An aspartate on a helix of a gammaproteobacterial sulfurtransferase sat right beside an isoleucine, putting a negative charge next to a greasy patch. The starting design, a 93-residue minibinder, covered this spot with its second and third helices. All structures and outcomes here came from computation, and none was measured in an experiment.

Target sequence: MIIPASDLITAAKSNCDCLDHVQAKLFFDRNEDTIVIDVREPKEAESSKLKESVNIPRGLLEMKIMDICDKHDAPILVHCKTGGRASLSANTLQIMGYSNVHVIVADYDDLKMTFG

Starting design: SGEEEEELERAVEEARREVLEALEGMPSNEEKIHFLNRMMKEFRRRIWELLQKPEMSEEDEREKEFYKRMLRFLYAMKEIVERELAAEEAAAQ

Folding the sequences together gives this model.
């Protein structure tokens, strides 16, 4: 049996603190040291990007995240287009030892409108 | 090389002294935290720019290492300032 991607994503979301775009903005505004990671592909980020985010495509996240942040309890928000890739990414970060990871589960257009 | 490592260490030490001098000139722990957060954001952005290169030179790797060492220093300074701020807030209650 091959596990469907939707089942994998559902499991990942159950292991993470999931925020909608309004909750994410509130978290970001309350925590000045928040690191916002966009795990979309580079072309997605080139077309539209949150101002404060860093784009690390999901496929490179594990290899590059420690260069950006090696503090285990730093507040991290992870987003993608809809939350699937971000949820999987957050599980990987948790496995690596990052203890303060939050997933934005929202359509990117709503997220961009909320963040400006 | 050993000469390049010595130059990196000197650059980091000089930058750390500059940060300490800037912090000393600030009137509040809240402003120190804001300054440190802004510096950490800038250094993360610089690292991210280097990571976008298809291939990093030895000079690029040394530059990345400079920013990583500075980030560790900035986190350590921020922890100290946060403890001082918490103590101030506890004393004011």
């Amino acid at each position: 049996m091959i596990i469907p991607a939707s089942d994998l994503i559902t499991a990942a979301k159950s292991n993470c603190d999931c925020l909608d775009h309004v909750q994410a903005k509130l978290f970001f505004d309350r925590n000045e040291d928040t690191i916002v990671i966009d795990v979309r592909e580079p072309k997605e980020a080139e077309s539209s990007k949150l101002k404060e985010s860093v784009n690390i495509p999901r496929g490179l996240l594990e290899m590059k995240i420690m260069d950006i942040c090696d503090k285990h309890d730093a507040p991290i928000l992870v987003h993608c287009k809809t939350g699937g890739r971000a949820s999987l990414s957050a599980n990987t970060l948790q496995i690596m030892g990052y203890s303060n990871v939050h997933v934005i589960v929202a359509d990117y257009d709503d997220l961009k409108m909320t963040f400006g | 090389s050993g000469e390049e490592e010595e130059e990196l260490e000197r650059a980091v030490e000089e930058a750390r002294r500059e940060v300490l001098e800037a912090l000393e000139g600030m009137p509040s722990n809240e402003e120190k935290i804001h300054f440190l957060n802004r510096m950490m954001k800038e250094f993360r952005r610089r690292i991210w720019e280097l990571l976008q290169k298809p291939e990093m030179s030895e000079e690029d790797e040394r530059e990345k290492e400079f920013y990583k060492r500075m980030l560790r220093f900035l986190y350590a300074m921020k922890e100290i300032v946060e403890r001082e701020l918490a103590a101030e807030e506890a004393a004011a209650q």

That aspartate was the target's D67, and its neighbor was I68. The site also took in I35, V54 and N55 on the target's strands, plus charged loop residues including E32, D33, D70 and K71. At each step, a script edited the running best, beginning with the starting design.

## Step 1: R44I

All told, the R44I variant was predicted to bind far more weakly. On helix 2, the binder's R44 had rested against the target's I35 and I68. Isoleucine looks suited to such company, yet no reliable complex emerged, and the contacts did not explain why. The starting design stayed.

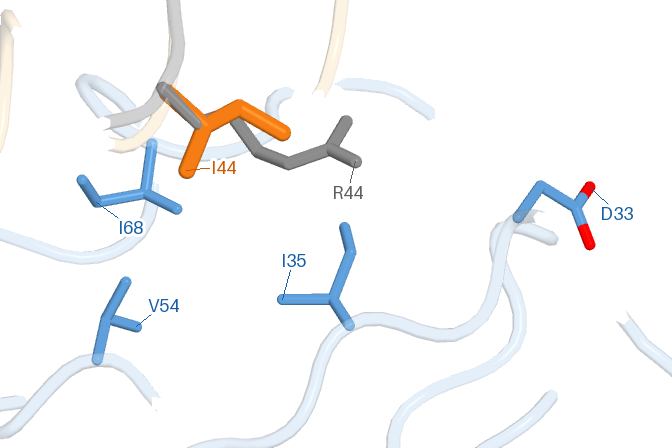
R44I overlaid on the earlier pose near D33, I35, V54 and I68, with the old side chain gray, the new one orange and target residues blue. Each close-up shows one of several predicted models, with close polar atoms joined by dashes; the text counts only contacts that most of the models share.

## Step 2: W48G, K68Y, K78I

Predicted binding with W48G, K68Y and K78I trailed the running best by a wide margin. The binder's W48 had touched the target's V54 and N55, while its K68 and K78 formed salt bridges with D67 and D33. The variant had no dependable pose, and blame could not be divided among the edits.

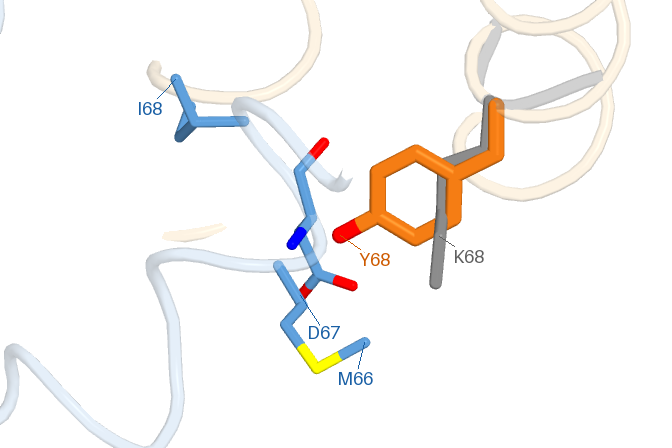
K68Y overlaid on the earlier pose near the target's M66, D67 and I68.

## Step 3: H34I

Under H34I, computed affinity fell sharply. The binder's H34 had leaned on the target's E32 and hydrogen-bonded to it. Isoleucine's side chain cannot make that bond, which may be why the placement became uncertain.

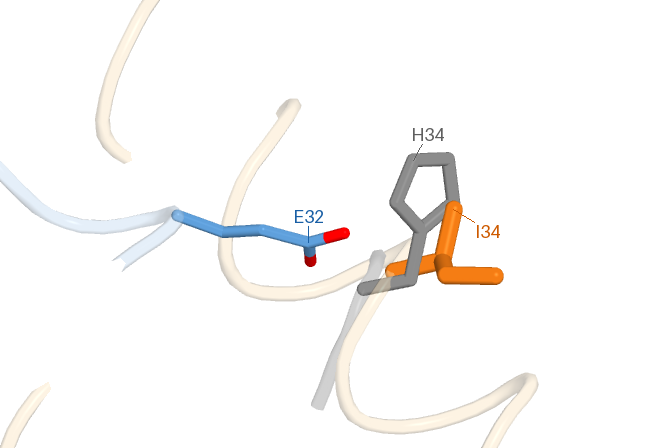
H34I beside the target's E32.

## Step 4: H34Y, L51N, Y75E

With H34Y, L51N and Y75E, the modelled binder appeared to hold on much less tightly, with no clear pose. Besides changing the partner of the target's E32, this made L51 polar where it had nestled against the target's K64, D67 and I68. It also replaced the ring lying against the target's K71. Any of these could have hurt.

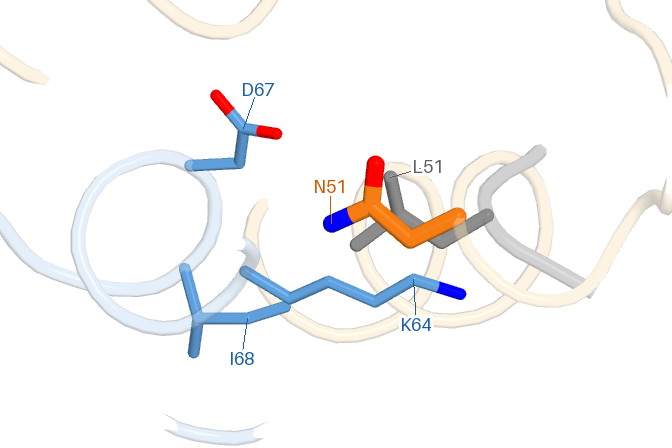
L51N overlaid on the earlier pose near the target's K64, D67 and I68.

## Step 5: N37Y, Y75Q, K78R

Computationally, the binder carrying N37Y, Y75Q and K78R bound very unfavorably compared with the running best. Its N37 had hydrogen-bonded to the target's E32, its Y75 had touched K71, and its K78 had paired with D33. Arginine preserved the charge and tyrosine added bulk, but without a trustworthy pose the cause stayed unclear.

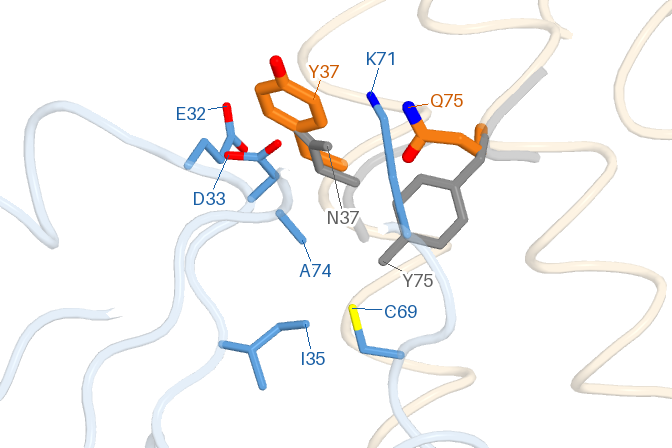
N37Y and Y75Q near the target's E32, D33 and K71.

## Step 6: W48S

Following W48S, the target was expected to be bound better than by the running best. Serine kept contact with the target's V54 but gave up tryptophan's contact and hydrogen bond with N55. The gain was not obvious from the contacts, though the large ring may have fitted awkwardly. W48S was carried forward.

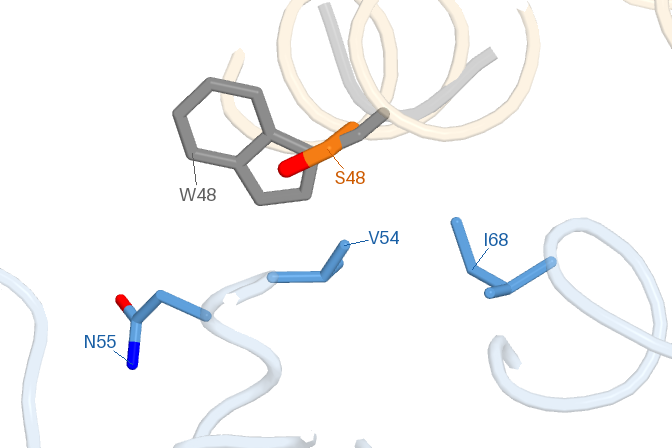
W48S near the target's V54, N55 and I68.

## Step 7: R44V

The R44V variant was, all told, a weaker predicted binder. Valine touched the target's I68 but no longer I35, and the binder's K78 stopped packing against D33. Valine was probably too short to span both isoleucines, and R44 stayed.

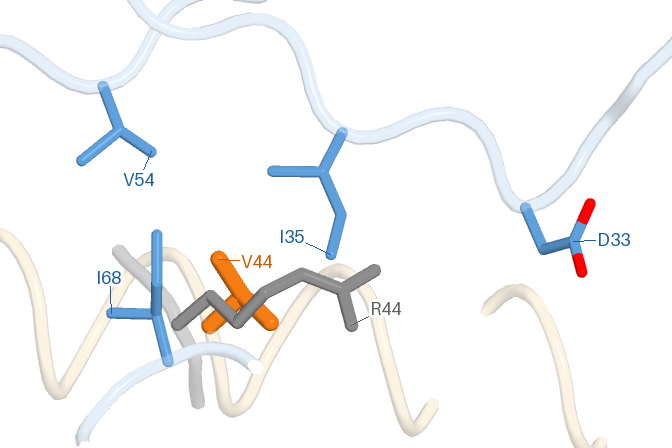
R44V near the target's I35, V54 and I68.

## Step 8: Y75R

Modelled binding with Y75R fell far behind the running best. On helix 3, the new arginine still touched the target's K71 and added a salt bridge with D70. However, the binder's H34 lost its packing on E32, and N37 and K78 lost theirs on D33. The new charge pair seemed to come at the cost of fit along that acidic loop.

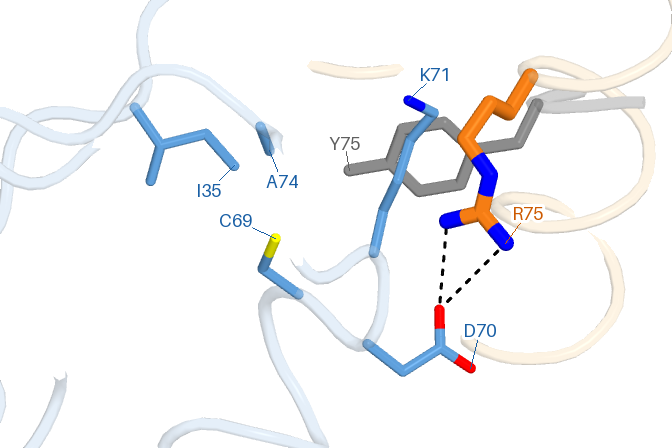
Y75R near the target's D70, K71 and A74.

## Step 9: K41L

Under K41L, predicted affinity went down. Leucine brushed the target's E52 but could not replace lysine's hydrogen bond to the E32 backbone. The binder's R44 and R45 found new backbone partners, while its N37 lost a hydrogen bond to E32, L51 left I68, and E79 lost its salt bridge to the target's K71. The rearrangement was apparently a poor trade.

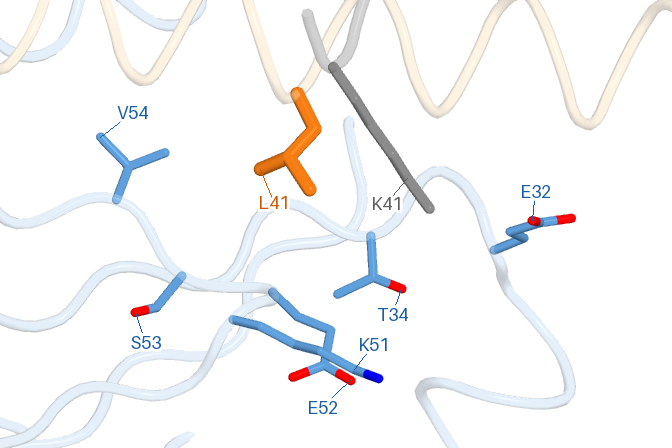
K41L near the target's E32 and E52.

## Step 10: S48E, L71K, E79D

With S48E, L71K and E79D, the binder appeared to grip more tightly in the prediction. Its E48 kept contact with the target's V54, formed a salt bridge with K49 and hydrogen-bonded to the N55 backbone. The binder's K71 bonded to the backbone of D67, which leucine had only grazed. The shorter D79 lost the salt bridge to the target's K71.

The new polar contacts plausibly outweighed that loss, though no edit could be credited alone. All three were kept.

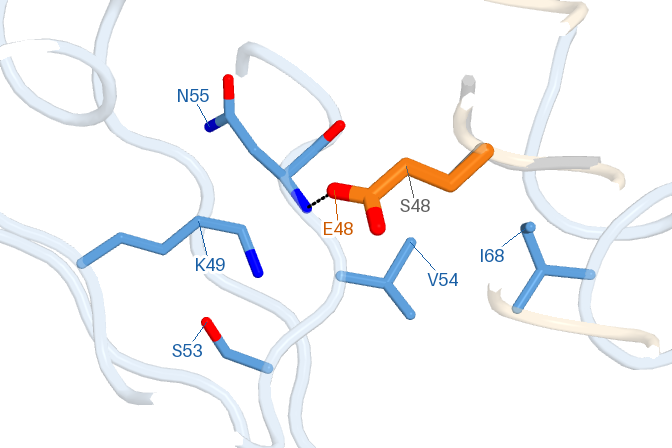
S48E near the target's K49, V54 and N55.

## Step 11: K41L, R72M, K78A

Computed binding with K41L, R72M and K78A compared very poorly with the running best. By now, the binder's K41, R72 and K78 formed salt bridges with the target's E52, D70 and D33, respectively. Removing these positive charges from an acidic surface likely explained why no convincing complex remained.

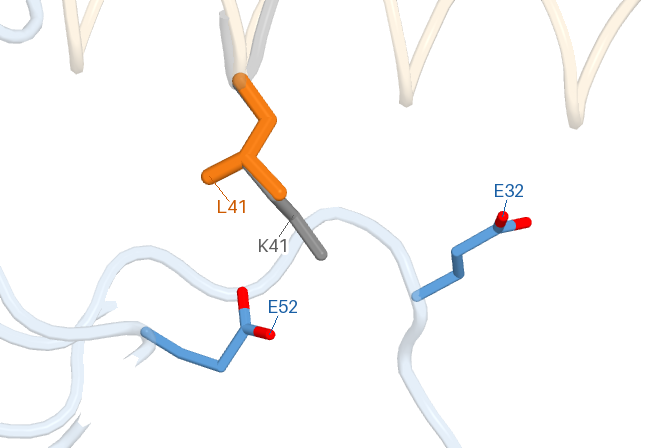
K41L overlaid on the earlier pose near the target's E32 and E52.

## Step 12: E48K, K71R, R72Y

Following E48K, K71R and R72Y, the target was expected to be bound far worse, and the pose was unresolved. E48K put a positive charge where the binder had paired with the target's K49. K71R altered the hydrogen-bond donor to the D67 backbone, and R72Y removed the charge facing D70. Their separate effects were unknown.

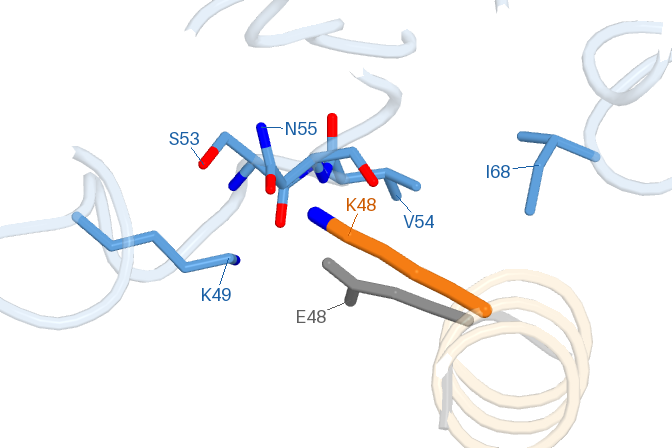
E48K overlaid on the earlier pose near the target's K49, V54 and N55.

## Step 13: I47M, K64E, D79K

Overall, the I47M, K64E and D79K variant was predicted to bind much more weakly. The binder's I47 had sat against the target's D67 and I68, its K64 had paired with D67, and its D79 had scarcely reached the target's K71. Repulsion between the new E64 and D67 was one suspect, but no firm pose was available to check.

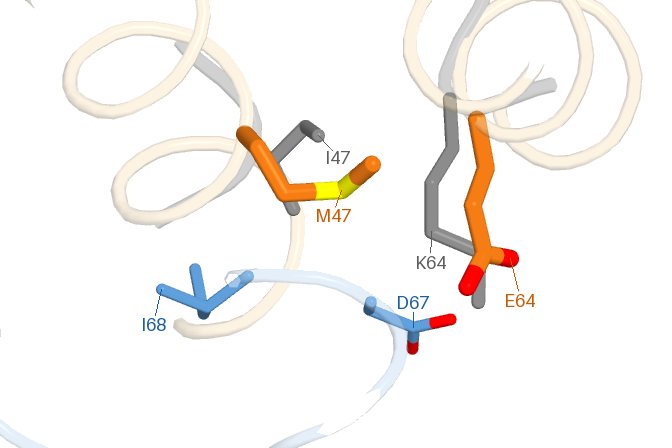
I47M and K64E overlaid on the earlier pose near the target's D67 and I68.

## Step 14: R72E

Predicted binding by the R72E variant trailed the running best. The salt bridge to the target's D70 gave way to two negative charges close together. As a lone edit, this pointed to a preference for positive over negative charge here.

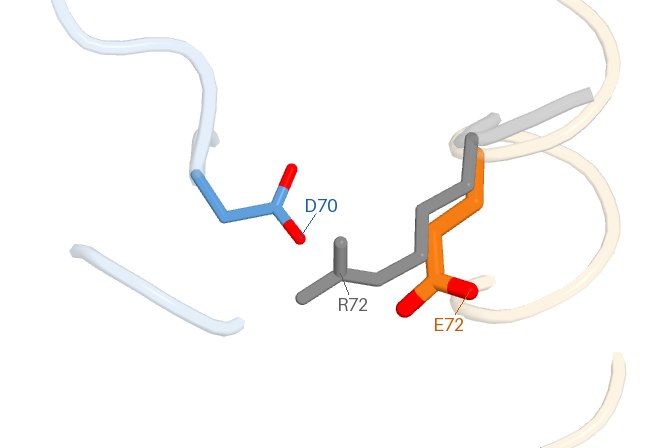
R72E beside the target's D70.

## Step 15: I47E

Under I47E, modelled affinity dropped steeply, and the binder had no settled position. Isoleucine had covered the target's D67 and I68. Glutamate would suit neither, probably repelling the aspartate while offering less greasy surface to the isoleucine.

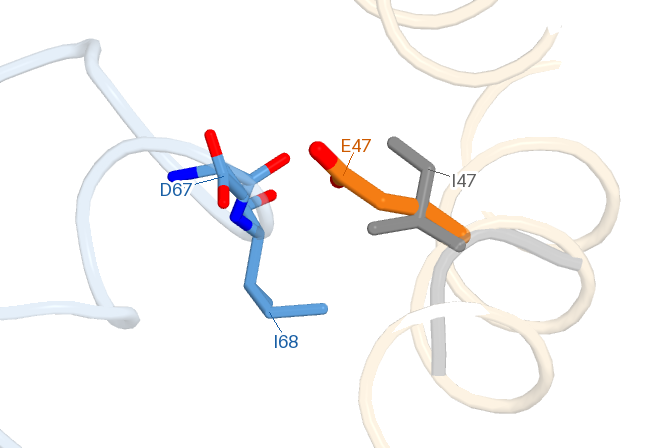
I47E overlaid on the earlier pose near the target's D67 and I68.

## Step 16: R44I

With R44I, the binder appeared to bind more tightly in the model, and the edit was kept. Isoleucine touched the target's I35 and I68, as arginine had, matching this greasy patch without bringing a charge.

The same edit had fared far worse in step 1, before positions 48, 71 and 79 changed. Perhaps the polar contacts added since then held the binder steady enough for the swap to pay off.

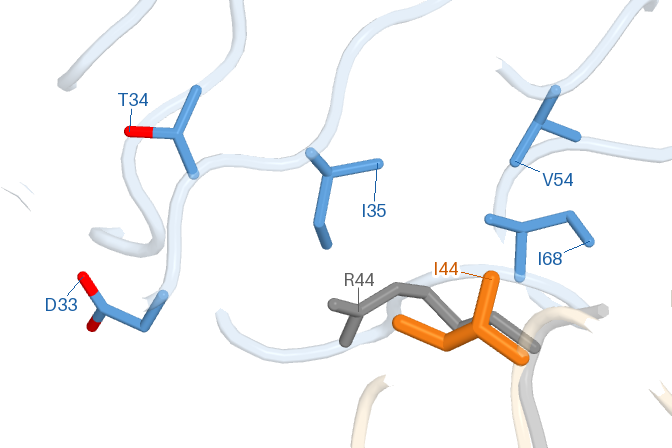
R44I near the target's I35, V54 and I68.

## Step 17: R45F

Computationally, the binder carrying R45F bound comparably to the running best. The binder's R45 had no stable partner on the target, whereas phenylalanine lay against E52 and V54. Extra contact brought no clear gain, so R45 stayed.

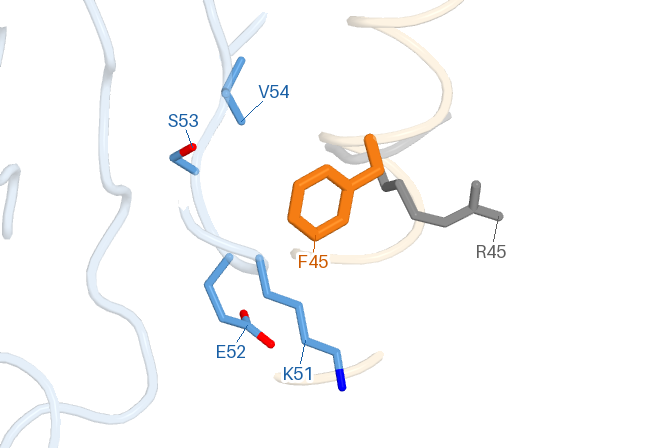
R45F near the target's E52 and V54.

## Step 18: M26L

Following M26L, the target was expected to be bound about as well as before. Neither side chain on this binder loop made lasting contact with the target, which fitted the neutral outcome. The edit was not kept.

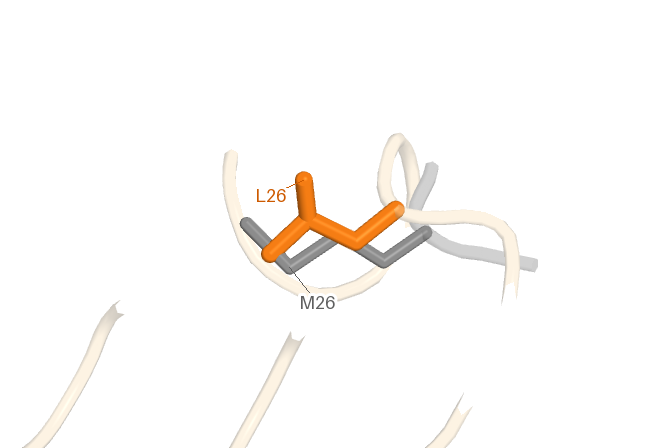
M26L, with no target residue close enough to draw.

## What the target wanted

The overall best came from step 16 and carried R44I, W48E, L71K and E79D relative to the start. It was predicted to bind far better than the starting design, with a confidently modelled interface.

Final design: SGEEEEELERAVEEARREVLEALEGMPSNEEKIHFLNRMMKEFIRRIEELLQKPEMSEEDEREKEFYKRMKRFLYAMKDIVERELAAEEAAAQ

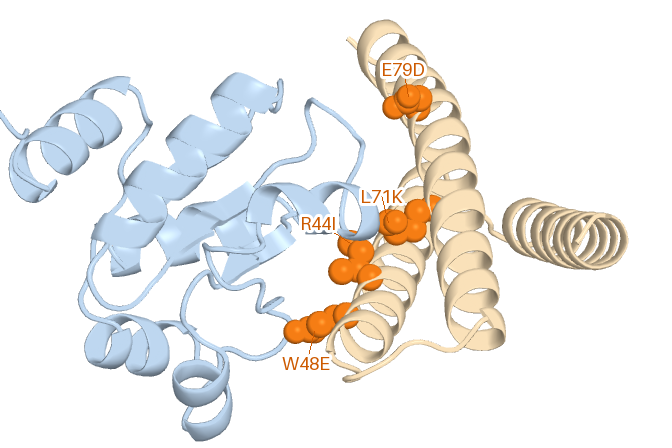
The final complex, with the target pale blue, the binder pale orange and side chains that differ from the start as orange spheres.

The predictions favored a hydrophobic center, with the binder's I44, I47 and L51 around the target's I68. At position 44, isoleucine also reached I35, though it helped only after other edits were in place.

Around that center, they favored matching charges. The binder's K41, K64, K68, R72 and K78 faced the target's E52, D67 (for both K64 and K68), D70 and D33, while its E48 met K49. Hydrogen-bond donors at binder positions 34, 37 and 41 held the target's E32, and the binder's K71 reached the D67 backbone. Tyrosine at 75 lay against the target's K71. Several of these positions changed only in groups, so their individual worth remained uncertain.

The predictions argued against acids at 47 or 72, greasy replacements at 34 or 41, a side chain as short as valine at 44, and arginine at 75. They also favored judging the whole interface, since a new contact could come with losses elsewhere.